The starting design is a nanobody (VHH) against a PqqD family protein from Sphingomonas. It sits with CDR2 laid along an exposed strand of the target, while side chains from CDR2 and CDR3 reach across to the neighbouring helices.

Target sequence: MPAAMASIRYVRAKELLEAKLGDELVALDVEGGHCFGFNAVAADIWQLLDRPIAFDALHHALTGQYEVDADECRAELRSCLADLEAQGLVRIVSGDG

Starting nanobody: QVQLQESGGGVVGPGGSLRLACAFSGRTSDIALVAWFRQTPGEERDFVAAIWRFGWFTSYGDFVEGRFTITRDNAKNTVNLQMNFLKPEDTADYYCAASLSRRIPDPDYYWGQGTQVTVSS

Predicted structure:
Amino acid sequence: MPAAMASIRYVRAKELLEAKLGDELVALDVEGGHCFGFNAVAADIWQLLDRPIAFDALHHALTGQYEVDADECRAELRSCLADLEAQGLVRIVSGDG
Amino acid sequence: QVQLQESGGGVVGPGGSLRLACAFSGRTSDIALVAWFRQTPGEERDFVAAIWRFGWFTSYGDFVEGRFTITRDNAKNTVNLQMNFLKPEDTADYYCAASLSRRIPDPDYYWGQGTQVTVSS
């Protein structure tokens, strides 16, 4: 049986009250009572997550903008998306959505 | 097993600054987040700040009001809490906690022993 070929995409799962602090972002989850900080890289990712986007597209955007090692960026991006998903800020959607 | 040790506590006047450090050892590769909590006698621990593995994402309790900054150095297995504009109400025991989950709150934190911060009025 062939492995399922799903186009995995990520998108924001919650609206936050946002304020920019230079290149960084501060965001308030009114319902949860938490204030979140996003460094410059995470702020760029958060902006791209306003619509469903694939992991490889996020990775490509970061390596095109920052002078970073591609493999380190991949590992850190994967970890960050998992962190955001665990906090209920990001959800995973299939590729047709 | 993860072990944590806090340092940097002390006595400071109102408006002063302190820098707390948390050193973690053991199975540190599994730590998804490191957090600071604080406690006054007779009360439950209050969430202060958290930082996830690579530092891209942080969280702060509402009473922090931009006065504290959490940073993480994975090469040194340390997390620091820079505390500025300290107020008498910031007086508490401050605890470092490590979580293998990515969530706040997490019932299964590994805890340090705490470091006292006293802001004298």

Numbering is sequential along each chain, not by an antibody scheme. Every structure and every effect on binding described here comes from computation, with nothing measured at the bench.

The nanobody's W56, T58 and Y60 pair backbone to backbone with the target's N39, G37 and C35, respectively. Binder W56 and F57 put their rings into a largely hydrophobic patch between strand and helices, and binder R102 forms a salt bridge with target D83. Each mutant is built from the running best and compared with it, beginning with this design.

The first mutant combines F54A and W56V in CDR2. F54 rests on target E76 and S79, while W56 touches target N39, V41, L62, E76, L77 and C80 and hydrogen bonds to E76. Computed binding goes down sharply, and the model cannot place the nanobody reliably. Shrinking two large side chains probably removes too much contact surface, though the blame can't be divided between them.

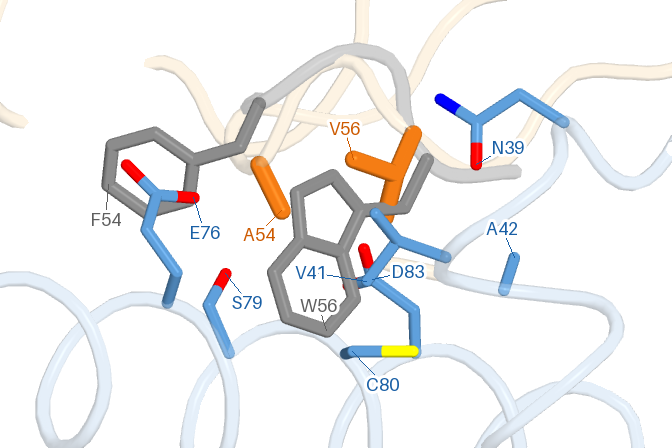
F54A and W56V near target N39, V41, E76, S79 and C80, with old side chains in gray, new ones in orange and target residues in blue. The close-ups each come from a single predicted structure, whose polar contacts are dashed; some don't hold up in repeat predictions, and the text doesn't count them.

Next come F57W in CDR2 and R103P in CDR3. F57 sits among target F36, F38, L84, Q87 and L89, and R103 leans on target A86. The mutant comes out far behind in the prediction, with no dependable pose to inspect. Tryptophan may be too bulky for that pocket, proline may distort CDR3, or both.

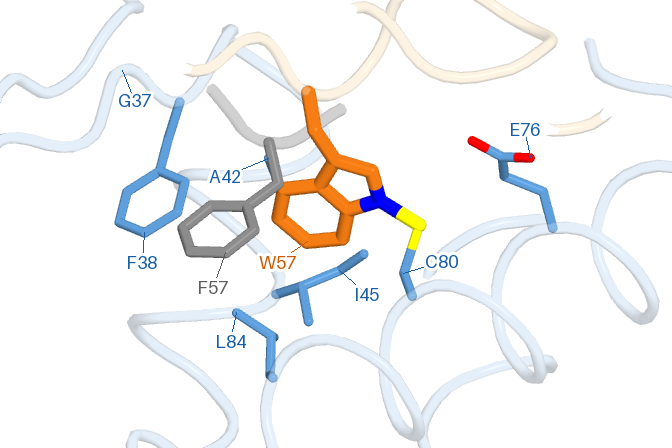
F57W with target F38, A42, I45, C80 and L84.

S29L in CDR1 and L100D in CDR3 change two residues that have no lasting contact with the target. This mutant is expected to be a stronger binder and becomes the running best, so both edits carry forward. Neither new residue holds a steady contact either, although binder F57 now also touches target D83. An indirect effect on loop shape is possible, but the contacts don't really explain the gain or say which edit supplies it.

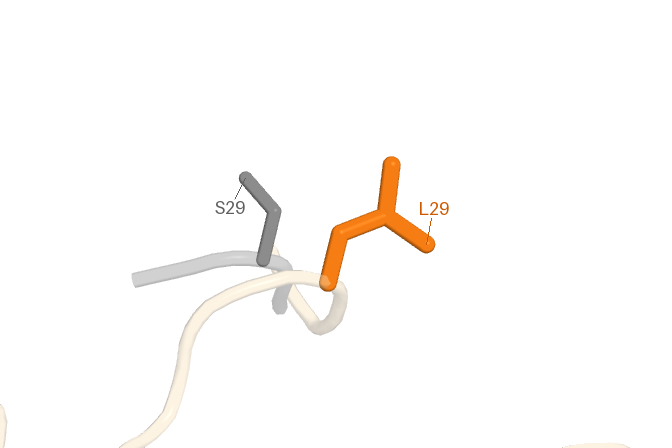
S29L, with no target residue near enough to draw.

S59K alters a CDR2 serine that, in the running best, hydrogen bonds to the backbone of target C35 and lies against F36. Computed binding goes up, and K59 is kept. The lysine runs along target H34 and F36 and hydrogen bonds to Q87, while binder W56 trades target L62 for I45. Length is the likely advantage: lysine's methylenes can cover the aromatic rings on the strand while its amine reaches the helix.

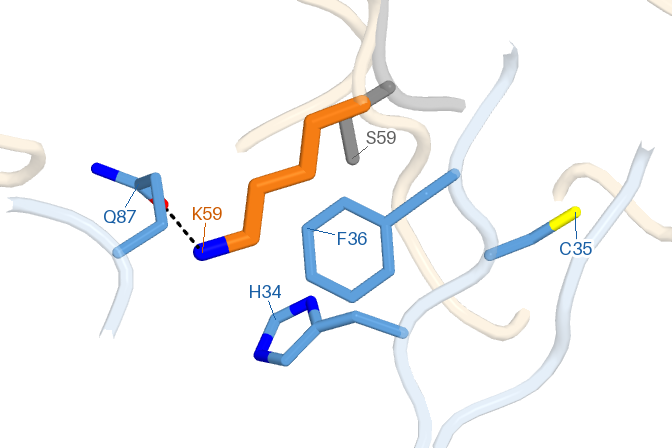
S59K beside target H34, C35, F36 and Q87.

G55H and T58D arrive together in CDR2. G55 only grazes target N39, and T58 hydrogen bonds to the backbone of target G37. The prediction puts this mutant far behind the running best. D58 keeps the bonds to G37 and H55 adds a backbone hydrogen bond to N39, but binder W56 loses its packing against target N39 and L77 and its hydrogen bond to E76. One or both edits seem to unseat the residue between them.

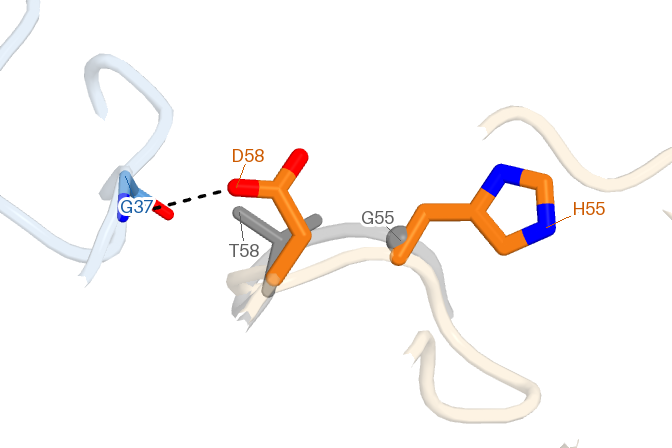
G55H and T58D with target G37.

W56Y is then paired with R102Y. At this stage W56 contacts target N39, V41, I45, E76, L77 and C80. R102, besides its salt bridge to target D83, hydrogen bonds to S79, rests on A82 and makes a backbone hydrogen bond to Q87. The mutant is expected to be a much weaker binder, and no convincing complex emerges. Tyrosine lacks both arginine's charge and tryptophan's shape, so either edit could be responsible.

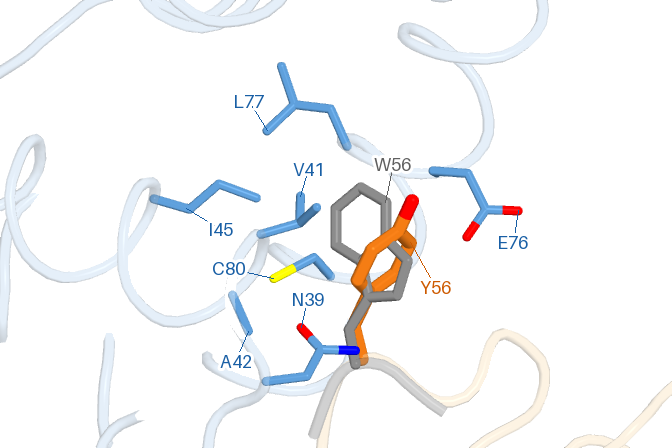
W56Y among target N39, V41, I45, E76, L77 and C80.

F54S comes with K59S, a return to the original serine. F54 covers target E76 and S79, and K59 spans target H34, F36 and Q87. Computed binding drops a long way. S54 hardly reaches E76, S59 keeps only F36, and binder W56 loses target L77 and its hydrogen bond to E76, although binder F47 picks up target H34. Undoing the helpful lysine probably accounts for part of the loss, and removing the ring at 54 plausibly adds to it.

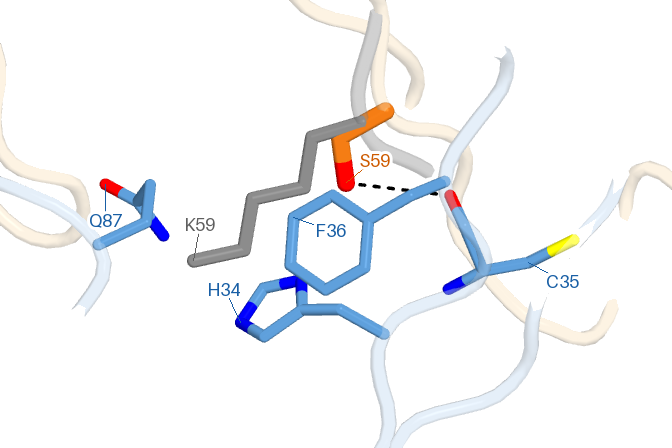
K59S next to target H34, C35, F36 and Q87.

G55E is a single edit to the glycine that brushes target N39. It comes out far behind in the prediction, and its placement on the target is uncertain. Glycine allows backbone angles that other residues find costly, so this part of CDR2 may need it to turn properly. A negative charge could be a further burden at a site that includes target E76 and D83.

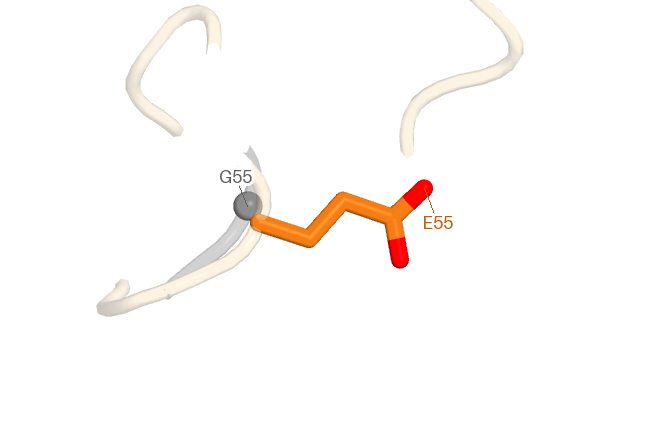
G55E, with no target residue within drawing range.

F57A removes the ring that lies against target F36, F38, D83, L84, Q87 and L89. Computed binding falls steeply, and the model finds no trustworthy pose. A methyl group presumably leaves the hydrophobic pocket mostly empty, which suggests that filling it is central to this interface.

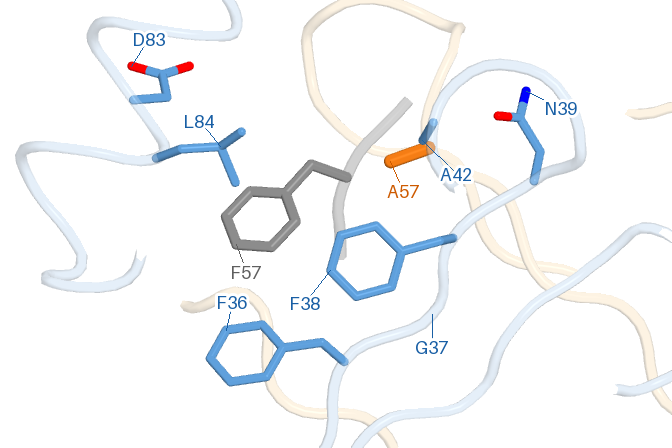
F57A facing target F36, F38, D83 and L84.

R102Y now appears alone, replacing the arginine that engages target S79, A82, D83 and Q87. This mutant is expected to bind much more weakly. The tyrosine just skims S79, and the salt bridge and hydrogen bonds are gone. CDR2 shifts too: despite a few new contacts elsewhere, binder W52 loses target Q87, F54 loses target S79 and W56 loses its hydrogen bond to target E76. The arginine probably fastens the nanobody to this helix, and its replacement could by itself account for the result with W56Y and R102Y.

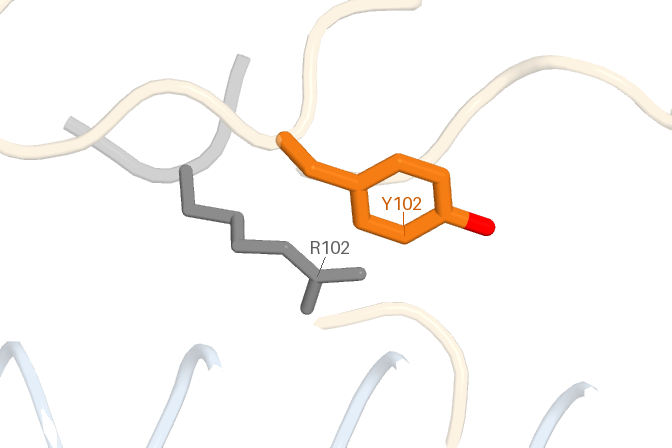
R102Y, with the old binder laid onto the new pose and no target residue close enough to draw.

W56M and F57L exchange both central aromatics for nonaromatic hydrophobic residues. W56 lies against target N39, V41, I45, E76, L77 and C80, and F57 against target F36, F38, D83, L84, Q87 and L89. The mutant comes out ahead in the prediction, and both edits join the running best. M56 keeps the backbone pairing with N39 and packs against N39, V41, A42 and C80, while L57 retains F36, F38, D83 and L84.

Some contacts disappear, including the hydrogen bond to target E76, so the gain may come from fit. Flexible methionine and compact leucine could fill the patch while letting the paired strands sit more comfortably. Neither edit is tested alone, so the credit belongs to the pair.

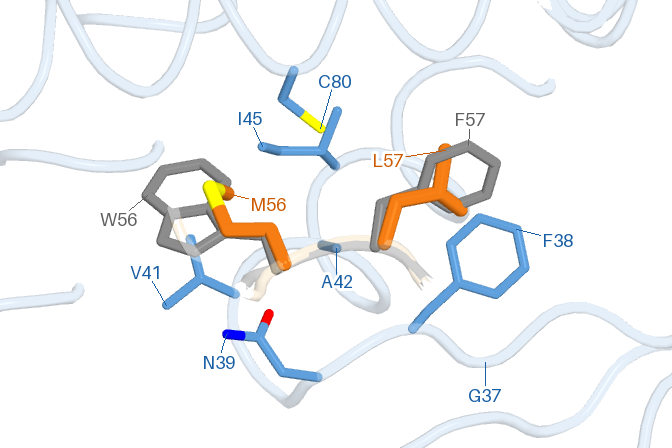
W56M and F57L against target F38, N39, V41, A42 and C80.

G55Q and R102Q put glutamine in place of the glycine near target N39 and the arginine that bonds to target S79 and D83. Computed binding goes down by a wide margin. Q55 still only grazes N39. Q102 touches D83 and keeps the backbone hydrogen bond to target Q87, but gives up the salt bridge and the bonds to S79. Lost charge is a reasonable explanation, though losing the glycine may matter as much.

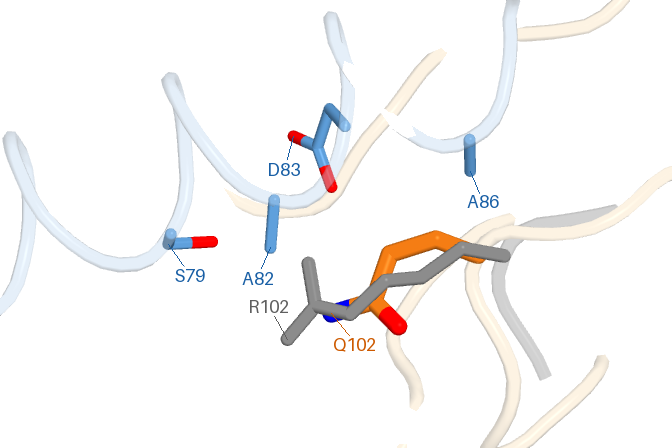
R102Q alongside target S79, A82, D83 and A86.

L57R changes the leucine seated against target F36, F38, D83 and L84. The result is predicted to be a far weaker binder, with no well-defined pose. Although D83 is nearby, the pocket is mostly nonpolar, and burying a charge there probably costs more than any salt bridge could return.

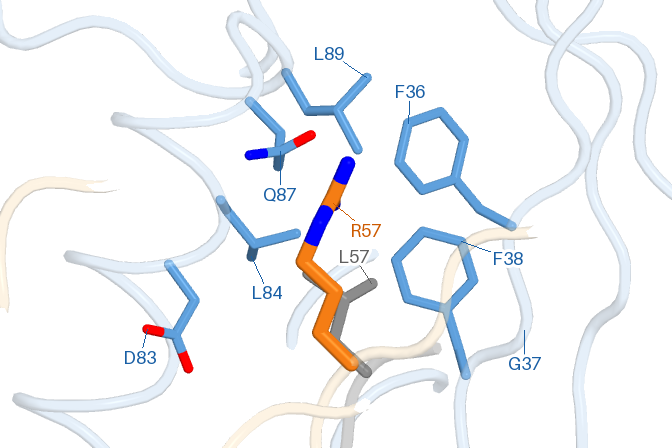
L57R laid onto the earlier design's pose, with target F36, F38, D83, L84 and L89.

G55A adds just a methyl group where the glycine passes target N39. The mutant lands far behind in the prediction. A55 makes the same glancing contact, so the contacts offer no explanation. That such a small, uncharged side chain does so much harm supports the idea that the loop needs glycine's backbone freedom.

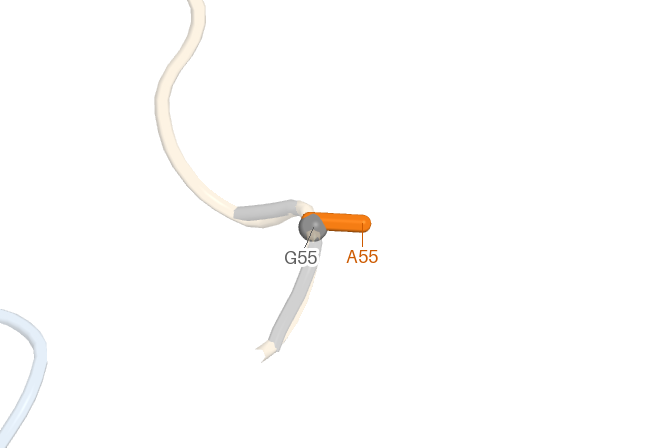
G55A, with no target residue close enough to appear.

K59H is combined with R102G. K59 lies on target H34 and F36 and bonds to Q87, while R102 holds target S79, A82, D83 and Q87. Computed binding goes down heavily. H59 keeps the packing and hydrogen bonds to H34 instead of Q87, and G102 makes only faint contact with target A86 and Q87. Given R102Y, the missing arginine is the likelier cause, but histidine at 59 can't be judged separately.

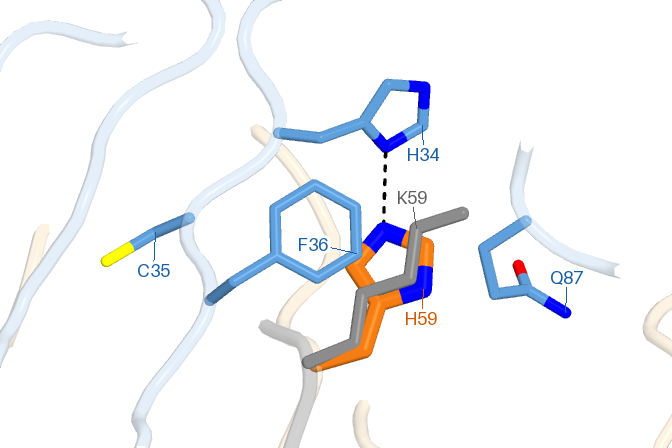
K59H with target H34, C35, F36 and Q87.

F54W enlarges the ring that rests on target E76 and S79. Computed binding is essentially unchanged, and the running best keeps F54. W54 packs against E76 alone, and binder R103 gains contact with target A86. This spot on the helix surface appears to have room for a bigger aromatic without rewarding it.

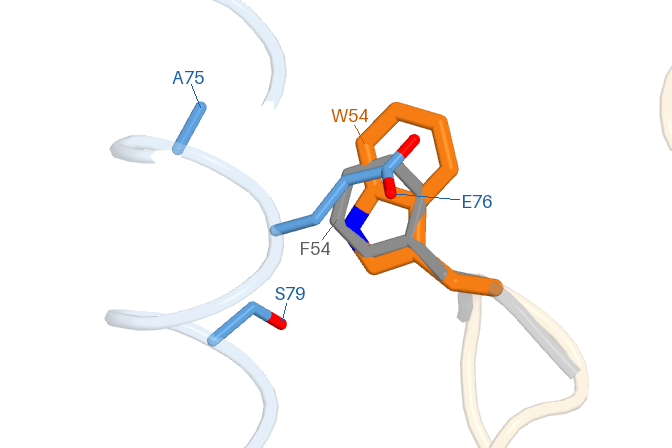
F54W over target A75, E76 and S79.

F54E puts a carboxylate in place of the same phenylalanine on target E76 and S79. The mutant is expected to be a much weaker binder, and the model cannot settle on a pose. Repulsion from E76, together with the loss of a flat packing surface, is the likely reason.

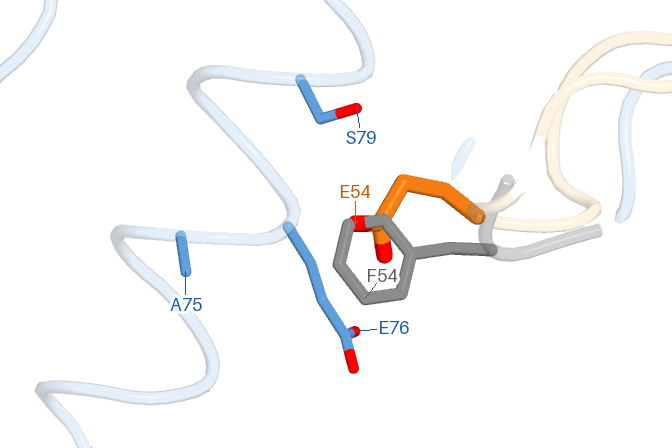
F54E laid onto the earlier design's pose, with target A75, E76 and S79.

The best design overall is the one produced by W56M and F57L, which also carries S29L, S59K and L100D. It comes out far ahead of the starting design in the prediction, and its interface is modelled with confidence.

Final nanobody: QVQLQESGGGVVGPGGSLRLACAFSGRTLDIALVAWFRQTPGEERDFVAAIWRFGMLTKYGDFVEGRFTITRDNAKNTVNLQMNFLKPEDTADYYCAASDSRRIPDPDYYWGQGTQVTVSS

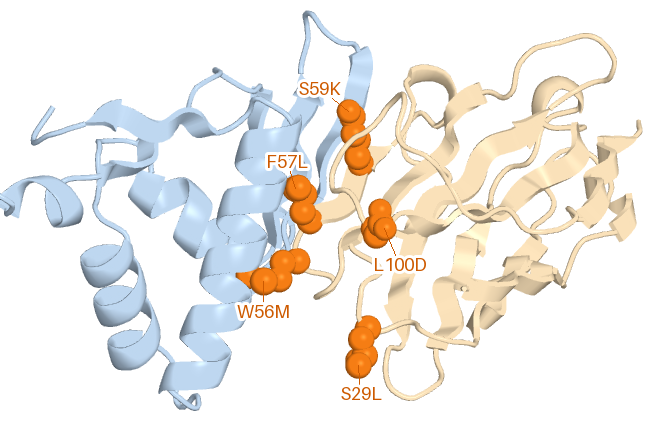
The whole final complex, with the target in pale blue, the binder in pale orange and the side chains that differ from the start as orange spheres.

For this target, the predictions favor a binder whose backbone at 56, 58 and 60 pairs with target N39, G37 and C35, with substantial hydrophobic side chains at 56 and 57. Methionine with leucine is the best combination tried there. Around that core, they favor lysine at 59 to link target H34 and F36 with Q87, arginine at 102 to engage target S79 and D83, an aromatic ring at 54 over target E76, and glycine at 55. Binder W52, on target D83 and Q87, and D62, on target G33, also belong to the final interface but are never varied. L29 and D100 help as a pair, for no clear structural reason.

The predictions argue against any of the tested replacements for glycine 55, an acid at 54, alanine or arginine at 57, and giving up the arginine at 102. Small residues at 54, valine or tyrosine at 56, tryptophan at 57, aspartate at 58, histidine at 59 and proline at 103 appear only in double mutants that fall far behind, so treat them with caution, since their individual effects are unknown.